User: The target is the Imm21 family immunity protein from Chitinimonas koreensis.

Target sequence: MASETVKASDGSAEWIKSGGGPLICMERTLVHQWRGVEGSSTAAALAEGYANDYQMACSVQDYLGVIELDSGNALILGDMPLETRTWHCKDGFFSIVRIFYADPDVDVIQLLEDAGDIDAMDSVESVDVEIKTGELVLFDSAYPGWDMGDMHLFFNIPPGKYTIITKQCEPDDRTSVLIHQFGSPQIVSMATSALPSPLSR

Starting minibinder: MKIKLKDLAPEVRYAIAEMQWIVKSVDRTEEEHKEFVRKILKELNEKGLSTDEEEEYAYEFMAEYVESYMKQQ

Predicted starting complex, target first:
Amino acid sequence: MASETVKASDGSAEWIKSGGGPLICMERTLVHQWRGVEGSSTAAALAEGYANDYQMACSVQDYLGVIELDSGNALILGDMPLETRTWHCKDGFFSIVRIFYADPDVDVIQLLEDAGDIDAMDSVESVDVEIKTGELVLFDSAYPGWDMGDMHLFFNIPPGKYTIITKQCEPDDRTSVLIHQFGSPQIVSMATSALPSPLSR
Amino acid sequence: MKIKLKDLAPEVRYAIAEMQWIVKSVDRTEEEHKEFVRKILKELNEKGLSTDEEEEYAYEFMAEYVESYMKQQ
């Protein structure tokens, strides 16, 4: 239902933060699978005996983790709750930016654009994920997906298989951010299953 | 040896991130924010999660943050 789009109709460029646990990023078509603190409805949460989906999200120790849903995947922005925003770079890449620290009057995105050369920054992690629709939302994993609260961001990226590289970046002596840089998507929407996956053989 | 923000123990860096958000989210006086910051950093030090030098450095950083934020209000 298009009327469920909140005050940011296409994912406005605002900073969000959870109430204490990790943020989750998932395709909008999957949000009804996420029960937050209200229950366990994902196969992994049920199989491992987590009290609820939120407790499963809290188990992710990496900066960015992938959890399997019944019909897709979700990203967990793990470790610590940080102020988070989407960033569509001038070079056409998409990133998620999380602030460790910055002075209150600093435009962090402008600093990153002015610093340039994000590709030269230290890579600390990577994950692979398939994005099928490309319509995504970031929200507090403590909430159920049908009632995700005020701190959420909608955004769109091309569908495909992504490698997401997590980088630490200090654009100046007083600013430290974590960047989840999405690579170029590998296209899967054209029935790429014409050849079986090597793993299925 | 001079401490840099990036070299702080993980729990101290995460506390800084949390305190920055709380300063922006909760309506307090400058003095109340600074007392909150000092309390949190002292608790980390008492748990052995920071050195005395890290605690003092983080307090000075956060005190400057609070002062800058309060000027903008």
């Amino acid at each position: 239902m298009a009327s469920e789009t909140v005050k940011a109709s296409d994912g406005s460029a605002e900073w969000i933060k959870s109430g204490g646990g990790p943020l989750i990023c998932m395709e909008r078509t999957l949000v009804h699978q996420w029960r937050g603190v209200e229950g366990s409805s994902t196969a992994a949460a049920l199989a491992e005996g987590y009290a609820n989906d939120y407790q499963m999200a809290c188990s992710v120790q990496d900066y960015l983790g992938v959890i399997e849903l019944d019909s897709g995947n979700a990203l967990i922005l793990g470790d610590m709750p940080l102020e988070t925003r989407t960033w569509h770079c001038k070079d056409g890449f998409f990133s998620i930016v999380r602030i460790f620290y910055a002075d209150p009057d600093v435009d962090v995105i402008q600093l990153l654009e002015d610093a340039g050369d994000i590709d030269a920054m230290d890579s600390v992690e990577s994950v692979d994920v398939e994005i099928k629709t490309g319509e995504l939302v970031l929200f507090d994993s403590a909430y159920p997906g049908w009632d995700m609260g005020d701190m959420h961001l909608f955004f769109n990226i091309p569908p495909g298989k992504y490698t997401i590289i997590t980088k630490q970046c200090e654009p100046d002596d007083r600013t430290s951010v974590l960047i989840h840089q999405f690579g170029s998507p590998q296209i899967v929407s054209m029935a790429t299953s014409a050849l079986p996956s090597p793993l299925s053989r | 040896m001079k401490i840099k923000l990036k070299d702080l123990a993980p729990e101290v860096r995460y506390a800084i991130a949390e305190m920055q958000w709380i300063v922006k989210s909760v309506d307090r006086t400058e003095e109340e924010h600074k007392e909150f910051v000092r309390k949190i950093l002292k608790e980390l030090n008492e748990k052995g999660l920071s050195t005395d030098e890290e605690e003092e450095y983080a307090y000075e950083f956060m005190a400057e943050y609070v002062e800058s934020y309060m000027k903008q209000q």

Expert: All structures and outcomes here are computed predictions, with no binding measurements behind them.

User: How would you describe the predicted impact of W21D/Y65I on binding?

Expert: Negative, most likely. In the starting binder, W21 on helix 1 rests against target K17 and E83, and Y65 on helix 3 against target D103 and P104. The variant has no reliable placement. Losing aromatic surface or putting an acid near target E83 could be responsible. The starting design remains the current lead.

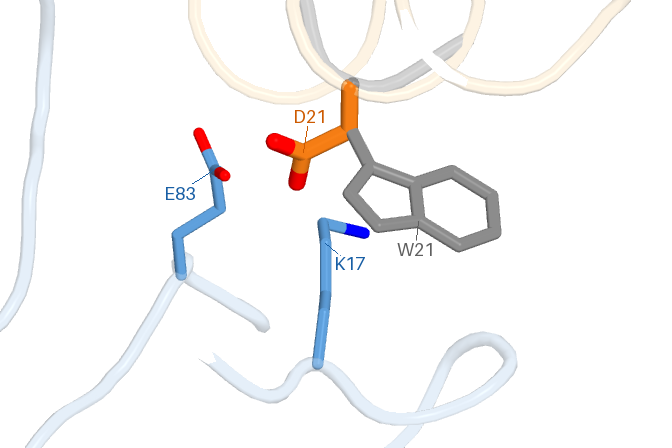
W21D laid onto the earlier pose, with the old side chain gray, the new one orange, and target K17 and E83 blue. Here and below, any dashes link polar atoms that lie close in one sampled model; the text follows the consensus of the predictions, so the two can differ.

User: So if I introduce L5I/A17E, does predicted binding go down?

Expert: Yes, it drops. Binder L5 sits in a loop against target Y101 and R174, while A17 on helix 1 touches target F100. The variant's pose is uncertain, and it is set aside. A larger, charged glutamate may fit poorly against that ring, though the isoleucine could also contribute.

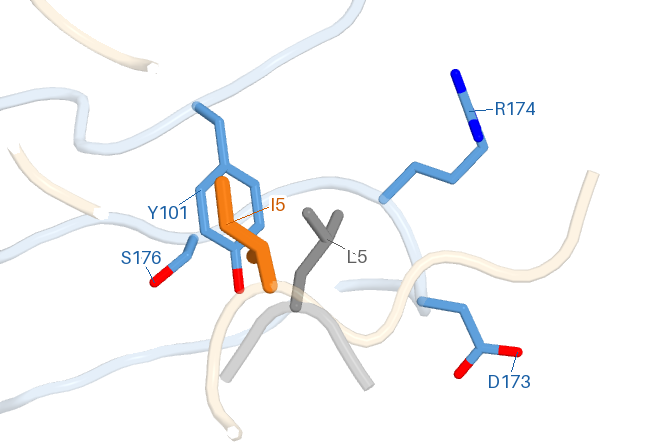
L5I laid onto the earlier pose, near target Y101, D173 and R174.

User: What happens to modelled affinity when Y14R/A17S is introduced?

Expert: It rises sharply, and this becomes the current lead. On helix 1, R14 turns the tyrosine's hydrogen bond with target D79 into a salt bridge and still lies against target M80 and F100. Binder S17 keeps alanine's contact with F100 and adds a hydrogen bond to its backbone. Both look useful, but their shares cannot be separated. Nearby, binder E18 trades its salt bridge with target K17 for contact with M80.

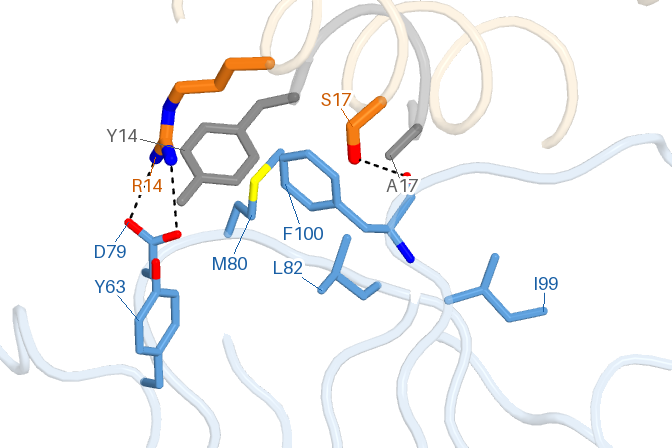
Y14R/A17S with target D79, M80 and F100.

User: Quick sanity check on K24M/E64A in that new lead: predicted gain, loss, or wash?

Expert: A large loss. Binder K24 on helix 1 forms a salt bridge with target E83, and E64 on helix 3 forms one with target R174. Neither replacement carries a charge, and no dependable pose emerges. Removing both pairings together is a plausible cause.

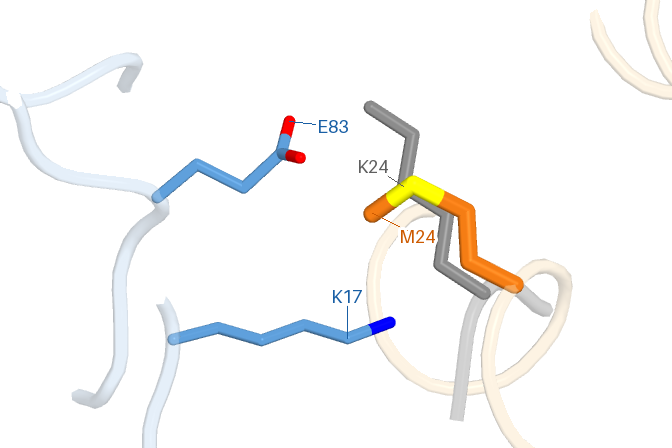
K24M with target K17 and E83.

User: Is L5H/R14V/E64L expected to impair binding?

Expert: No, predicted binding is about the same, but the binder sits differently. H5 leaves the leucine's partners, target Y101 and R174, to hydrogen bond with target Y63 and touch F100 and Q168. Binder V14 loses the bridge to target D79 and has no consistent partner, while L64 replaces a salt bridge with packing against target Y101 and R174. The new arrangement may offset those losses. The current lead stays.

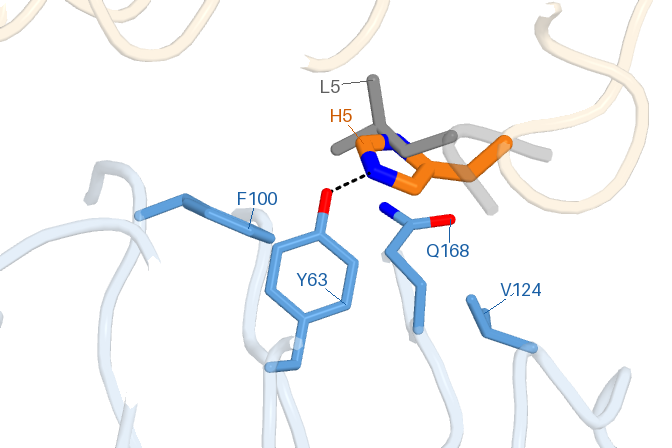
L5H with target Y63, F100 and Q168, the old binder laid onto the new pose.

User: How would you describe the modelled impact of Q20D/Y65W?

Expert: Strongly negative, most likely. Binder Q20 on helix 1 lies against target Y101 and hydrogen bonds to the backbone of A102, while binder Y65 covers target D103 and P104. Aspartate is shorter and lacks glutamine's hydrogen bond donor, and tryptophan needs more room. Either might explain why the variant cannot be placed reliably.

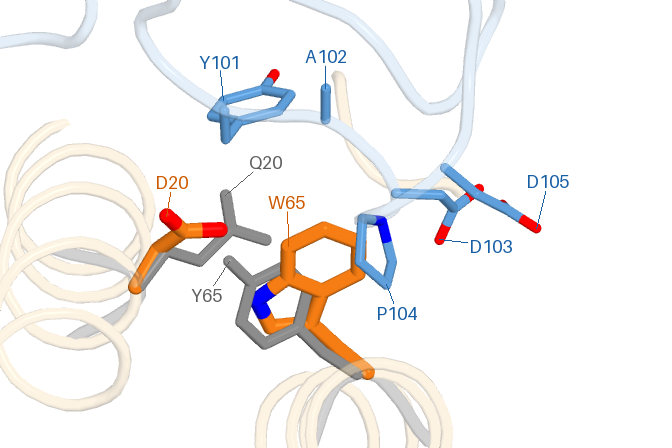
Q20D/Y65W laid onto the earlier pose, near target Y101, A102, D103 and P104.

User: So if I introduce R13Q/R14F, does computed binding go down?

Expert: Yes, steeply. Binder R13 only grazes target F100 and Y101, but R14 supplies the salt bridge to target D79. Phenylalanine offers that acid neither a charge nor a hydrogen bond. This may matter, although the pose is unresolved and R13Q could share the blame.

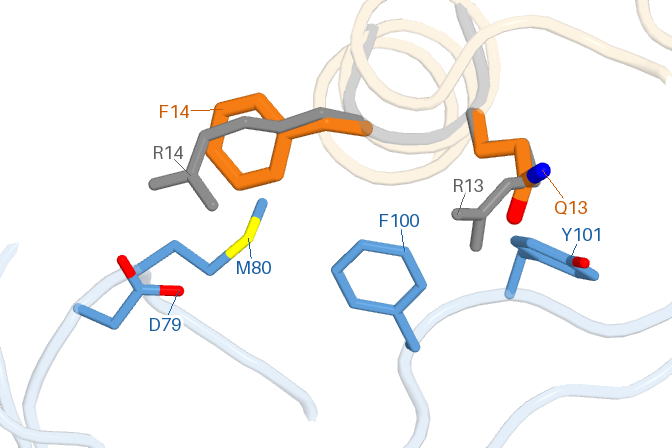
R13Q/R14F laid onto the earlier pose, near target D79, M80, F100 and Y101.

User: What happens to predicted affinity with K4Q/E18D/F61Q?

Expert: It falls a long way. The binder's loop residue K4 touches target D173, E18 meets target M80, and F61 on helix 3 leans on target R174. The edits remove a positive charge, shorten an acid and swap a ring for an amide. With no trustworthy pose, the damage cannot be traced to any one of them.

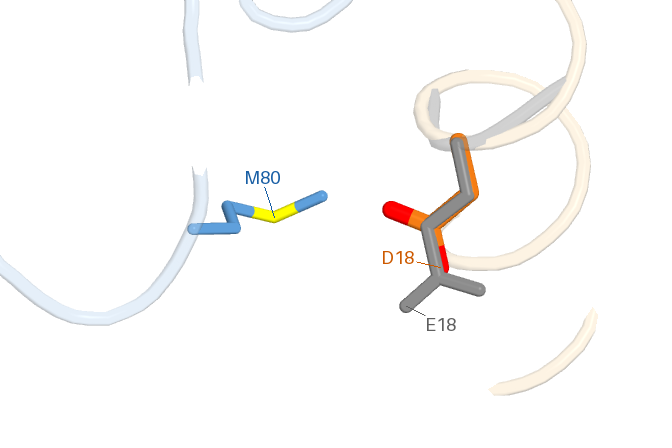
E18D laid onto the earlier pose, beside target M80.

User: Quick check on I16M/Q20A: gain, loss, or wash?

Expert: A large predicted loss. In the current lead, I16 and Q20 on helix 1 both press against target Y101. The variant adopts another pose, with A20 against target M80 and M16 just brushing it. Alanine cannot make glutamine's hydrogen bond to target A102, so a weakened hold on this region may explain the move.

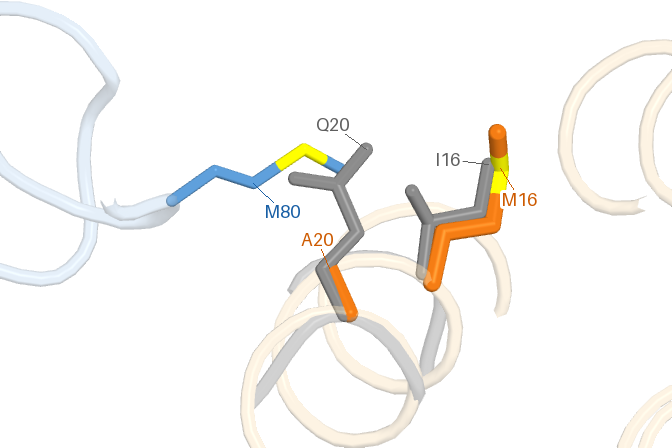
I16M/Q20A with target M80, the old binder laid onto the new pose.

User: Does K6R/I16V impair binding?

Expert: Yes, predicted binding is badly impaired. In the binder's loop, R6 keeps lysine's contact with target E170 and adds a salt bridge, and K4 gains one with target D173. Binder V16, though smaller than isoleucine, still touches target Y101. These contacts do not explain the drop.

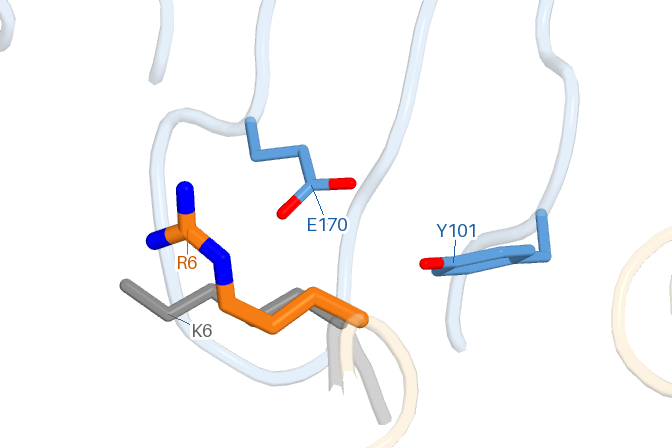
K6R with target Y101 and E170.

User: How would you describe the expected impact of L5Y/I16L?

Expert: Very negative, most likely. Binder L5 and I16 both nestle against target Y101, and the variant finds no convincing pose. Tyrosine adds bulk and leucine moves a branch point, so the fit around that ring may depend on shape as well as hydrophobicity.

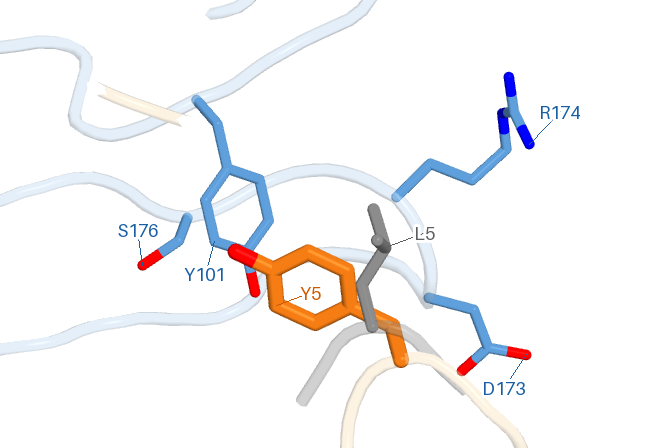
L5Y laid onto the earlier pose, near target Y101, D173 and R174.

User: So if I introduce K4L/L5F, does modelled binding go down?

Expert: Yes, it drops heavily. Binder K4 normally meets target D173, and L5 meets target Y101 and R174, but the variant's placement is unclear. A ring at position 5 may be too bulky for this pose, or the lost charge may count. The current lead still carries only Y14R/A17S.

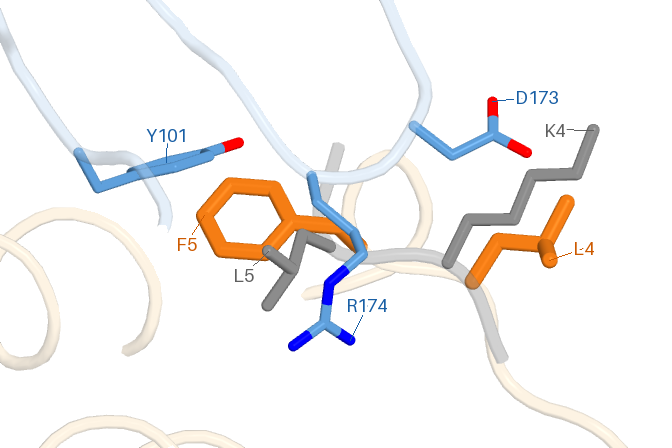
K4L/L5F laid onto the earlier pose, near target Y101, D173 and R174.

User: What happens to affinity when E18Q/Y65F is introduced?

Expert: Predicted affinity rises, and both edits join the current lead. Binder Q18 touches target M80 as the glutamate does. F65 stays on target P104, though the tyrosine's contact with D103 is absent here. Shedding a charge beside methionine and a hydroxyl beside proline may suit these nonpolar partners, but neither edit is tested alone.

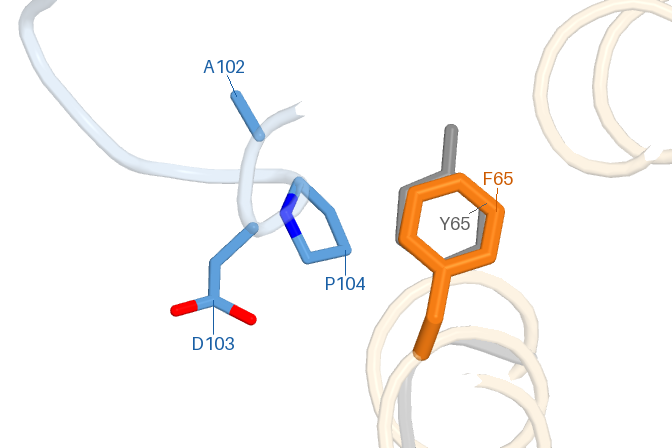
Y65F with target A102, D103 and P104.

User: Quick sanity check on K2E/F36Y/S68K: gain, loss, or wash?

Expert: A predicted gain, and all three carry forward. Binder positions 2, in a loop, and 36, on helix 2, have no lasting target contact before or after. On helix 3, K68 retains serine's contact with target P104, and Q72 now reaches that proline too. The added packing may help, but K68 also brings a like charge close to target R174, so the contacts explain the gain only in part.

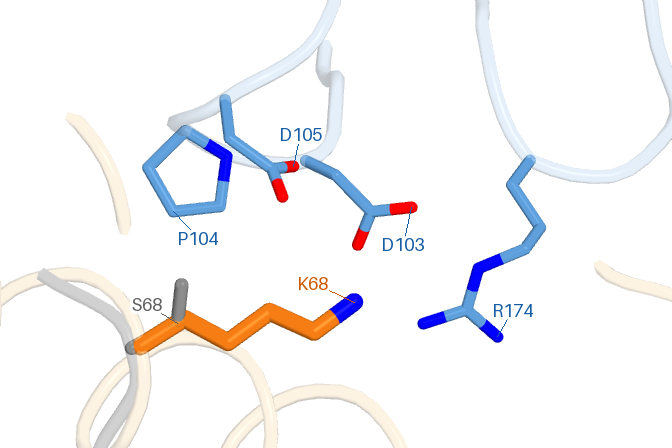
S68K with target D103, P104, D105 and R174.

User: Does K4Y/R14M/Y69W impair predicted binding?

Expert: Yes, it does, so the current lead stays. Binder M14 touches target M80 but gives up arginine's salt bridge to D79 and contact with F100. Binder Y4 meets target D173 more fully than lysine, W69 on helix 3 keeps tyrosine's place on target P104, and W21 gains contact with target S18. The lost bridge is a reasonable suspect, though it is not isolated.

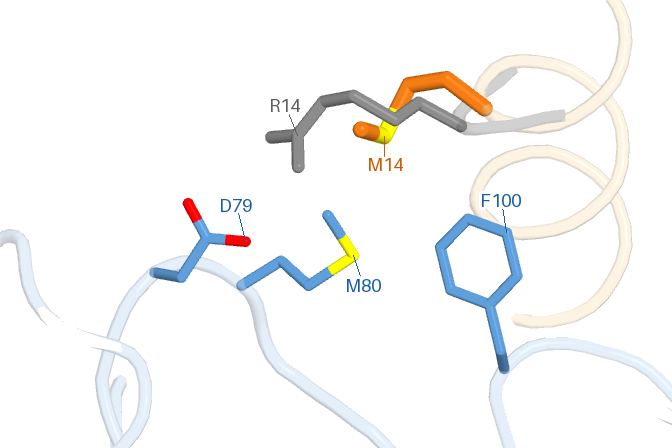
R14M with target D79, M80 and F100.

User: How would you describe the predicted impact of K24Q/F65Y?

Expert: Negligible, most likely, and the edits are not kept. Binder Q24 loses the salt bridge to target E83 but still hydrogen bonds to target K17, while binder S25 loses its own bond to K17. Y65 covers target D103 and P104, as F65 does in the current lead. Unless the effects cancel, neither that bridge nor the hydroxyl seems decisive.

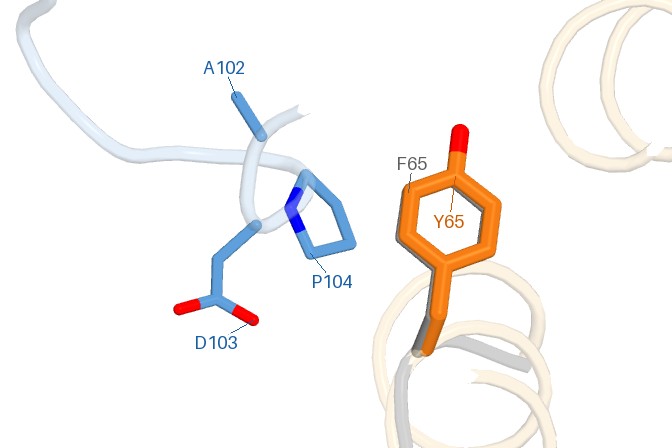
F65Y with target A102, D103 and P104.

User: Which design comes out best overall?

Expert: The one carrying K2E/Y14R/A17S/E18Q/F36Y/Y65F/S68K. It is predicted to bind far better than the start, with a confidently modelled interface.

Its sequence: MEIKLKDLAPEVRRAISQMQWIVKSVDRTEEEHKEYVRKILKELNEKGLSTDEEEEYAYEFMAEFVEKYMKQQ

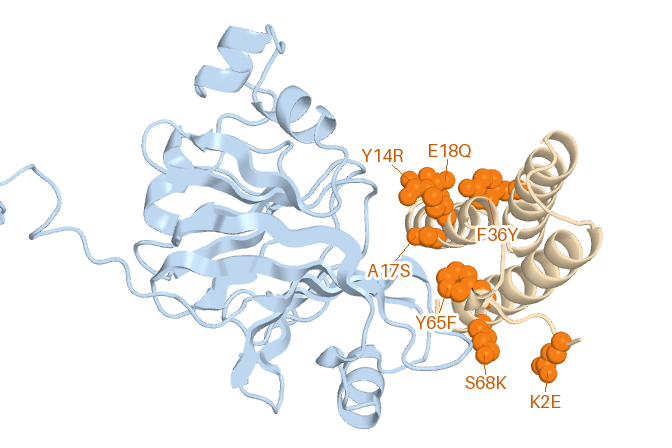
The final complex, with the target pale blue, the binder pale orange, and side chains that differ from the start as orange spheres.

User: What does this target want from a binder?

Expert: On binder helix 1, the predictions favor arginine at 14 to pair with target D79, a small hydrogen bonding serine at 17 for the backbone of target F100, and neutral glutamine at 18 beside target M80. They favor keeping binder L5, I16 and Q20 around target Y101, and the broad ring of W21 over target G19, G20, P81 and L82. Binder position 24 appears to accept lysine or glutamine.

On helix 3, they favor F61 and acidic E64 against target R174, with phenylalanine or tyrosine at 65 joining K68, Y69 and Q72 around target P104.

The predictions argue against reshaping binder positions 16 and 20, putting phenylalanine or tyrosine at 5, placing acids at 17 or 21, or removing the charges at 24 and 64 together. Extra salt bridges do not guarantee a gain. Every variant combines edits, so each single-position preference is an inference.